# Mutating a nanobody against a clostridial RNA polymerase sigma factor

The target is an RNA polymerase sigma factor from Clostridia, or possibly one domain of it: MCPQQATDENYVGKMPNDEKLDEKIIKQVLSGDTGAFAIIVDRYKNRVFTMAYRMLSSREEAEDVSQETFIKIYRSLKTYDAGRTKFSTWVYRITYNLCIDYLRKRKEAAPLEEDILAASSGTPEEITEARDSAVRLHQAVQNLPEEYRVPLMLFHFQGLSYQEICRVLNVPMSIVKNRLFRARKLLREKLDGGEGSGM

The starting nanobody is: QVQLQESGGGLVQPGGSLRLSCAASGFTFSTSGMRWYRQAPGEEREFVAFIDPSGSNTNYADSVKGRFTISRDNGKNTLYLQMNSLKPEDTAVYFCVALGLTGPPSWGQGTQVTVSS

The two are predicted to dock like this:
């Protein structure tokens, strides 16, 4: 009989949450096990890319920001203070700042033109009414100005609290609440502008 | 139209576990971020957990990290909250919440969780 040690399946609550696992991995990296950093990359790569893509609306730039974010995290890891902020919030702040740098660089490199959407409809396949509405909503979010798009995305798609968003964006709570209110209003106006919602 | 129905609440001893479920209908569940909130008597509703549409991004209140796990099954239109190592301070009505991007969030009726001290 091969006795595998019985796992404490009923003791699921003792498994570290994301924050405690992150702190363990950070200690490993700082103690010299630099290969452990790949675990941080795997845990955060989708979250970082999603944030960057929604801020920049460019897959290539989002891939570049993602790579630069993890390089900066690695280089700055000694400065991370778990007593002041969650690691996830710290990662999002780095991501946000890099995206702002890209937006500033994009503005300096291009003549002062508005983004032009080369939206040619592809195949005319009919989508159910519910899925078509969801696609239109996500497209409208992508067309929002960044100051409304970012807090909306952080709250609705990344799940940050108001306090976490304040820390990521480095703005007061009143600004976060105002931007979220305005973001929702702008989305409603964009979706109602051609259809008239009597609601 | 949007319907959210929580279940799985009840009375449990400190240190025990419960699994809450939320059956969703009347909207496209698979494209909606979902949250759990709770409200203790005399308190304001507080954030507990978030999960994005794909299930890959989650966030938790500090008071529940390491003890609670949010998950979803998009094939069954169901949101879950696994609650382990329950404490008396976890006693509350727990609400399933679908976030509306253009309007107010949609709330379930809530399910009572009571952790006896």

The site is mostly helical. It includes the target's R47, T50 and R54, a nonpolar group of A130, A134 and L137, the stretch from L152 to L160, and a helix bearing R184, L187 and R188. Numbering runs sequentially along each chain and follows no antibody scheme.

Every outcome here is calculated from predicted structures; nothing is measured. The starting nanobody, which the model cannot place with confidence, serves as the first working design.

## 1. T58A + L99W

With T58A in CDR2 and L99W in CDR3, computed binding goes up. The nanobody now has a defined pose, in which W99 lies against the target's F155 and H156 and hydrogen bonds to H156 through its backbone. A58 makes no consistent contact. A broad indole suits those two rings, although the paired change cannot assign the credit. Both mutations enter the working design.

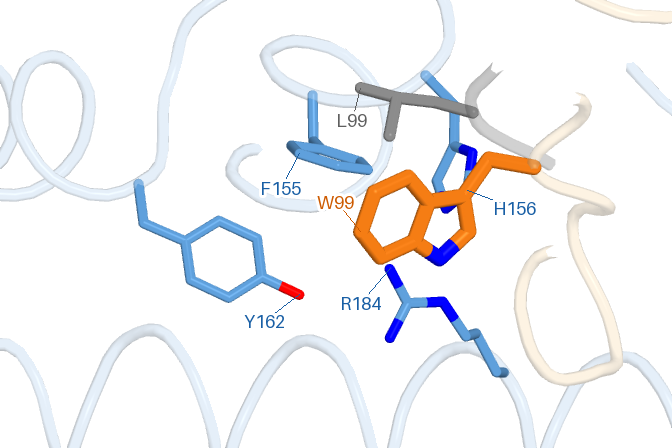
L99W near target F155, H156, Y162 and R184, with the old side chain gray, the new one orange and target residues blue. Here and below, any dashes link polar atoms that lie close in one sampled model; a bond that most other predictions lack is treated as absent in the text.

## 2. R35I

The modelled interface deteriorates sharply with R35I, in CDR1. Arginine rests against the target's F155 and hydrogen bonds to its backbone; with isoleucine, no reliable pose emerges. The short, nonpolar side chain can neither reach as far nor donate that bond, which suggests that R35 helps locate the whole nanobody. The arginine stays.

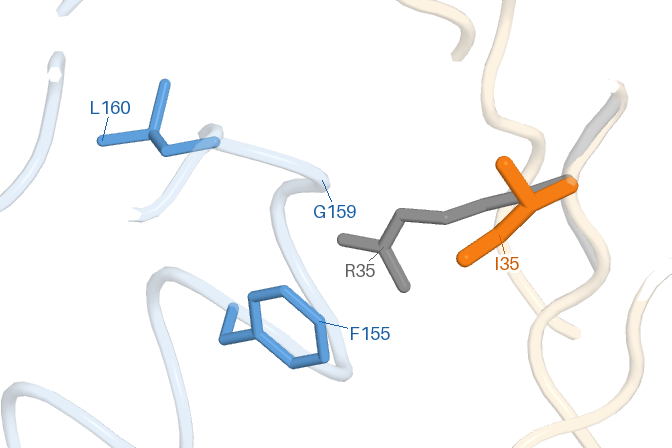
R35I laid onto the earlier design's pose, beside target F155, G159 and L160.

## 3. S30I

Predicted affinity is higher for the CDR1 mutation S30I. Serine only grazes the target's A130, whereas isoleucine packs against it, plausibly because a larger hydrocarbon side chain covers the alanine methyl better. The pose also shifts, bringing framework K65 against the target's D18, so the gain may not be purely local. I30 is carried forward.

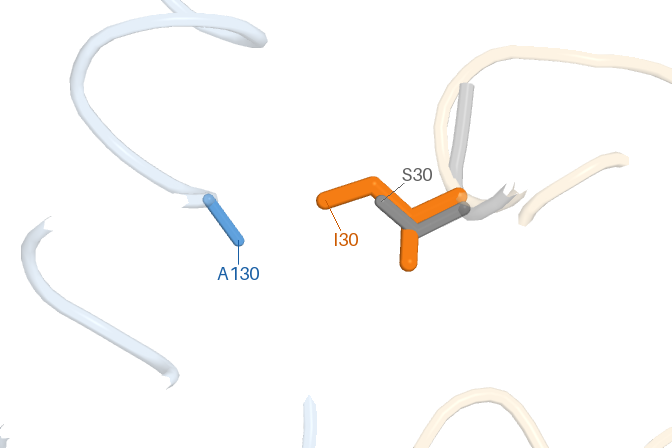
S30I and target A130, with the old binder laid onto the new pose.

## 4. W99L + G103E

Combining W99L and G103E in CDR3 makes the modelled interaction weaker. Leucine keeps the tryptophan's contacts with target F155 and H156. Where G103 brushed the target's R184, E103 makes a backbone hydrogen bond to it and a salt bridge with R188. The pose moves, with I30 gaining target A134 and K65 leaving target D18.

These contacts do not explain the decline. A smaller surface at 99 or lost glycine flexibility could each contribute, and neither mutation is kept.

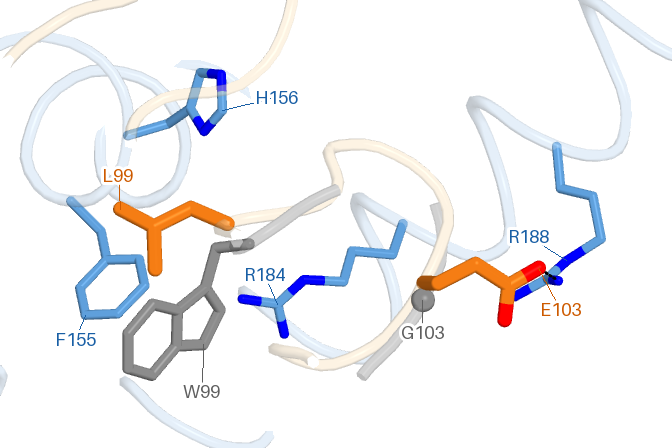
W99L + G103E with target F155, H156, R184 and R188.

## 5. D52Q

D52Q, in CDR2, sends computed binding down. The aspartate's salt bridge with target R54 gives way to a hydrogen bond from glutamine to target Q158. As the pose shifts, the binder's P53 comes off target F157 and K65 comes off D18. A neutral amide seems a poor substitute for the charge pair, so D52 remains.

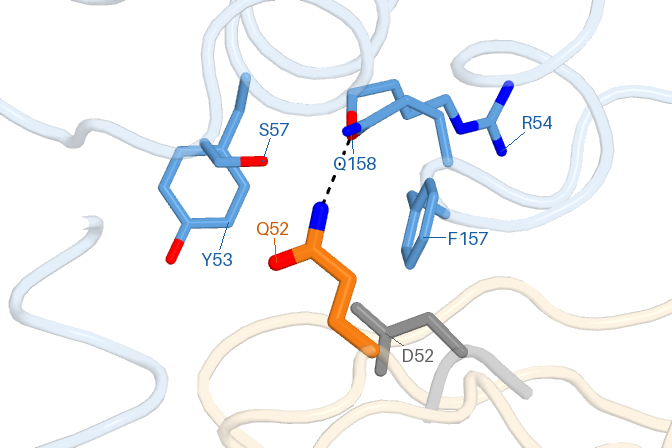
D52Q among target Y53, R54, S57, F157 and Q158.

## 6. T102D

Predicted affinity is lower with T102D in CDR3. Threonine packs against both L187 and R188 of the target. Aspartate still lies against R188 and makes a backbone hydrogen bond to it, but loses L187 and forms no salt bridge. Despite the arginine, this spot probably favors threonine's methyl group over a carboxylate. The mutant is dropped.

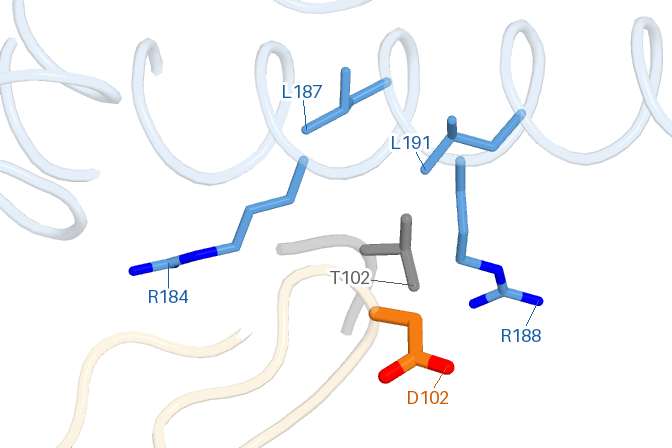
T102D beside target R184, L187, R188 and L191.

## 7. N57L

N57L, in CDR2, makes the modelled interaction much stronger. Asparagine hardly meets the target's T50 and R54, while leucine settles against R47, T50 and Q158. These are polar residues, but their methylene and methyl groups offer a surface that leucine can cover. Next door, the binder's A58 gains a backbone hydrogen bond to R47, which probably adds to the effect. L57 joins the working design.

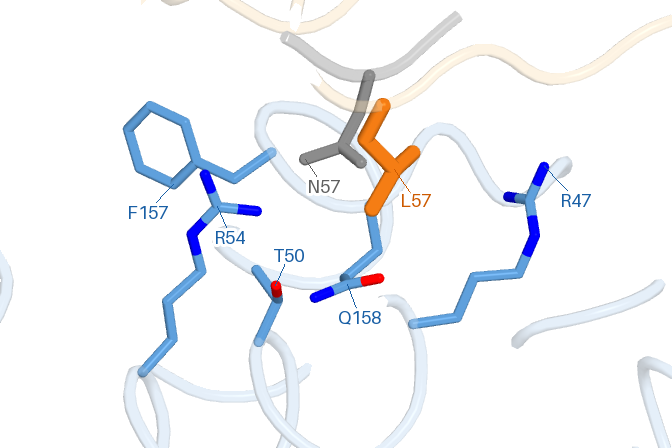
N57L with target R47, T50, R54, F157 and Q158.

## 8. T31F + G103D

Computed binding falls steeply for T31F in CDR1 together with G103D in CDR3. T31 sits on the target's A134 and L137; phenylalanine trades A134 for L191. D103 replaces glycine's glancing contacts with packing on target F181 and a salt bridge to R184.

The pose shifts, and although D52 picks up target F157, I30 leaves A130, A58 loses its bond to R47 and N59 loses its bond to the G159 backbone. Those losses probably outweigh the new contacts, but neither mutation can be singled out. Both are discarded.

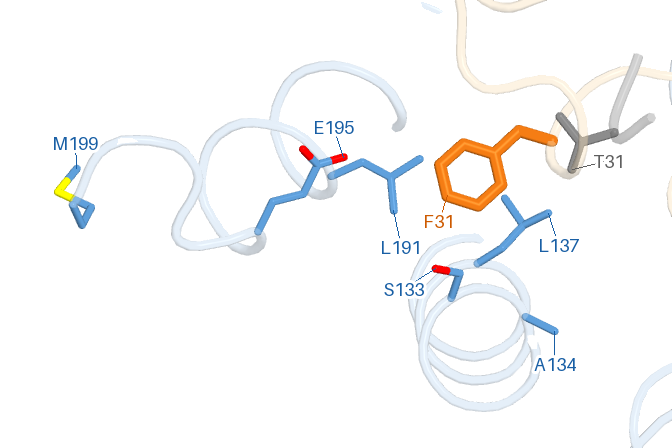
T31F near target S133, A134, L137, L191, E195 and M199.

## 9. A58T

Restoring the CDR2 threonine with A58T leaves predicted affinity about the same. Either residue hydrogen bonds to target R47 through its backbone, so the side chain appears to matter little. A salt bridge between framework D62 and target K86 disappears at no evident cost. This hints that L99W drove the first mutant's gain, though the background has since changed. The working design keeps A58.

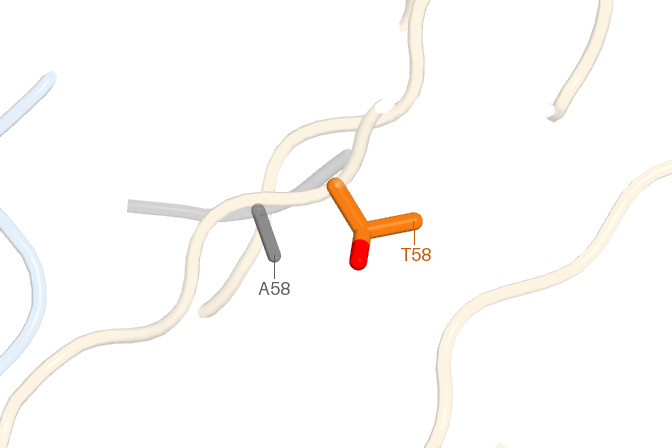
A58T, with no target residue close enough to be drawn.

## 10. I30S + W99L

Reverting both I30S in CDR1 and W99L in CDR3 makes the modelled interface deteriorate badly. Serine has no lasting contact where isoleucine covered target A130. Leucine still touches target H156, but loses F155 and the backbone hydrogen bond. In the shifted pose, T31 also leaves target L137 and L57 leaves T50. The larger side chains seem to help seat other residues, though their shares cannot be separated here. I30 and W99 stay.

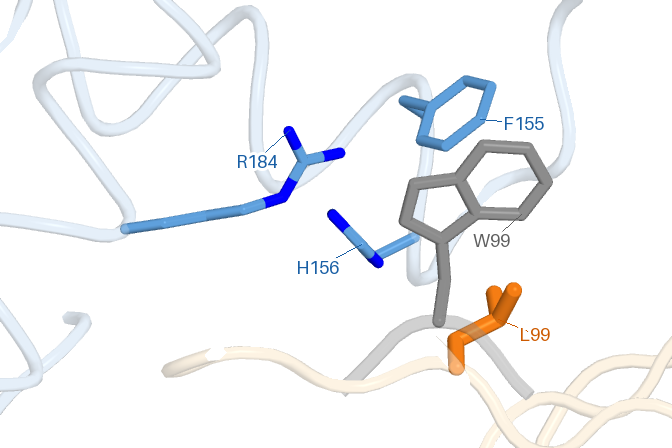
W99L next to target F155, H156 and R184.

## 11. T31I + L101G

The pairing of T31I in CDR1 with L101G in CDR3 gives far lower predicted affinity. L101 normally nestles among the target's L137, L152, H156, F157 and L187; glycine offers only a backbone hydrogen bond to R184. The nanobody adopts a different pose, with I31 against target L137, R184 and L187 and away from A134. Emptying a largely hydrophobic pocket is the likely cause, but T31I may contribute. Neither is retained.

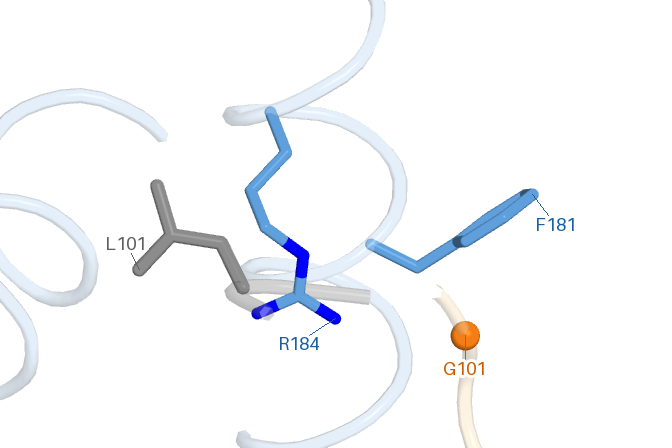
L101G with target F181 and R184, the old binder laid onto the new pose.

## 12. N59Y

With N59Y in CDR2, the modelled interaction gets much weaker. Asparagine hydrogen bonds to the target's R47 and to the backbone of Q158 and G159. Tyrosine gives up those bonds, packing on target P16 and R47 and bonding to Y92 instead.

The binder's F47 and W99 gain contacts with target G13 and Y11, respectively, but F50 loses H156, A58 loses R47 and D62 loses K86. The compact amide apparently organizes this region in a way the ring cannot, and N59 is kept.

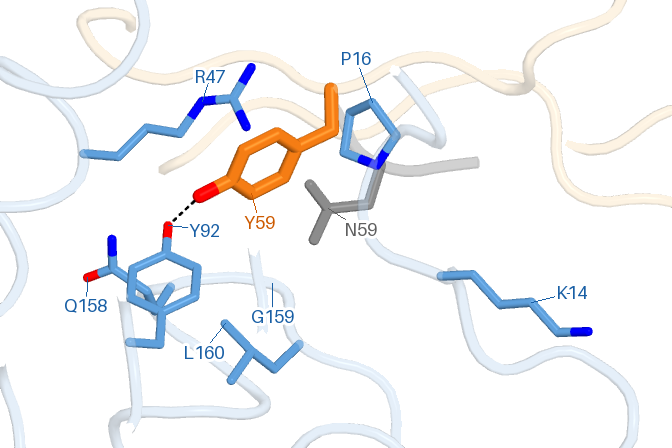
N59Y among target K14, P16, R47, Y92, Q158, G159 and L160.

## 13. L57Y

Computed binding drops a long way with L57Y in CDR2. Tyrosine holds on to the target's R47 and T50 but loses Q158; the pose shifts and the A58 backbone bond to R47 goes too. Since asparagine also does much worse than leucine, the position seems to need a nonpolar side chain of moderate size. Leucine remains.

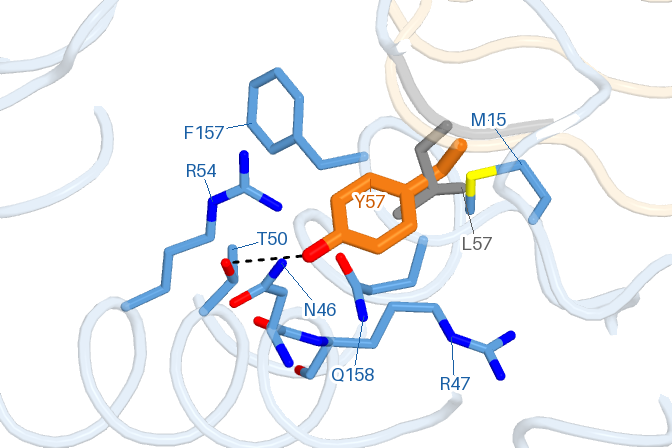
L57Y with target M15, N46, R47, T50, R54, F157 and Q158.

## 14. L101M

The modelled interface is essentially unchanged by L101M in CDR3. Methionine reaches the same target residues as leucine: L137, L152, H156, F157 and L187. The pocket appears to accept either shape, presumably because both are hydrophobic and similar in volume. The working design keeps L101.

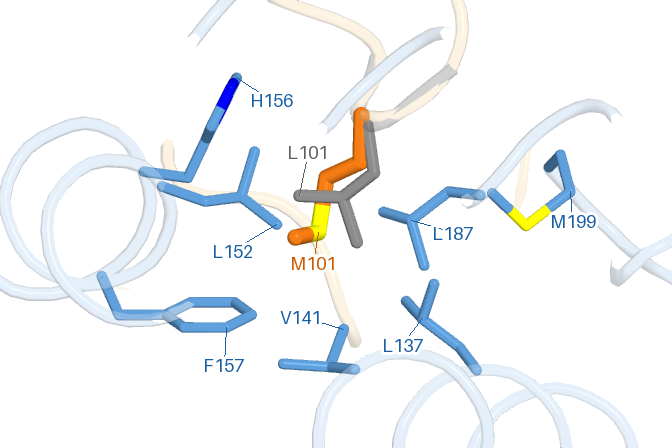
L101M surrounded by target L137, V141, L152, H156, F157, L187 and M199.

## 15. G33L

G33L, in CDR1, lowers predicted affinity severely. Glycine makes only a faint contact with the target's H156, yet with leucine the model can no longer place the nanobody confidently. There is probably no room for that side chain, or the loop may depend on glycine's backbone freedom. A sparse contact need not mean a space to fill, and G33 stays.

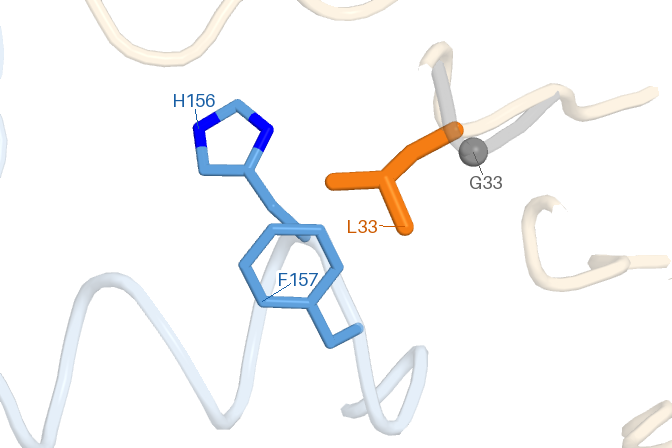
G33L laid onto the earlier design's pose, next to target H156 and F157.

## 16. W99A

The modelled interaction gets weaker with W99A in CDR3. Alanine preserves the contact and backbone hydrogen bond with target H156 but cannot reach F155. The binder's G100 gains a backbone bond to target R184, while D62 loses target K86. This single change shows that the tryptophan side chain contributes in the model, most likely by covering F155. W99 is retained.

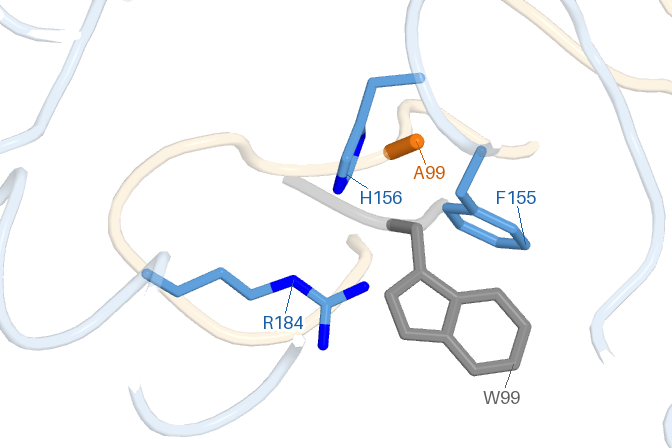
W99A with target F155, H156 and R184.

## What the target favors

The best design overall is mutant 7, carrying S30I + N57L + T58A + L99W. Its computed binding is far above that of the starting nanobody, and its interface is predicted with moderate confidence.

Its sequence is: QVQLQESGGGLVQPGGSLRLSCAASGFTFITSGMRWYRQAPGEEREFVAFIDPSGSLANYADSVKGRFTISRDNGKNTLYLQMNSLKPEDTAVYFCVAWGLTGPPSWGQGTQVTVSS

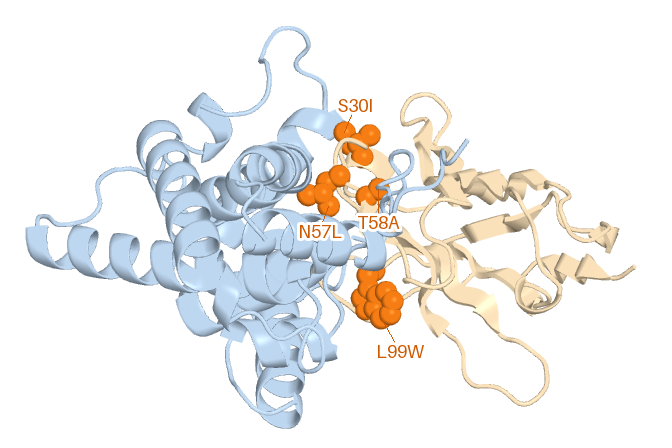
The whole final complex, with the target pale blue, the binder pale orange and side chains that differ from the start as orange spheres.

The predictions favor nonpolar side chains fitted around the target's F155 to G159 stretch: tryptophan at binder position 99 over F155 and H156, leucine or methionine at 101 in the neighboring pocket, and leucine at 57 against R47, T50 and Q158. At the edges, they prefer isoleucine at 30 on target A130 and threonine at 102 on L187 and R188. The binder's F50 and P53 also pack on the central stretch, but are not varied.

They also favor keeping specific polar anchors: binder R35 for the target's F155 backbone, D52 for R54, and N59 for R47 and the Q158 and G159 backbone. Position 58 works through its main chain and takes alanine or threonine.

The models argue against bulk at binder position 33, tyrosine at 57 or 59, and aspartate at 102. Larger residues at 31 and acids at 103 appear only in paired mutants with weaker predicted binding, so the case against them is less certain. Overall, the predictions favor snug packing that preserves the existing hydrogen bonds over adding charge merely because a target arginine is nearby.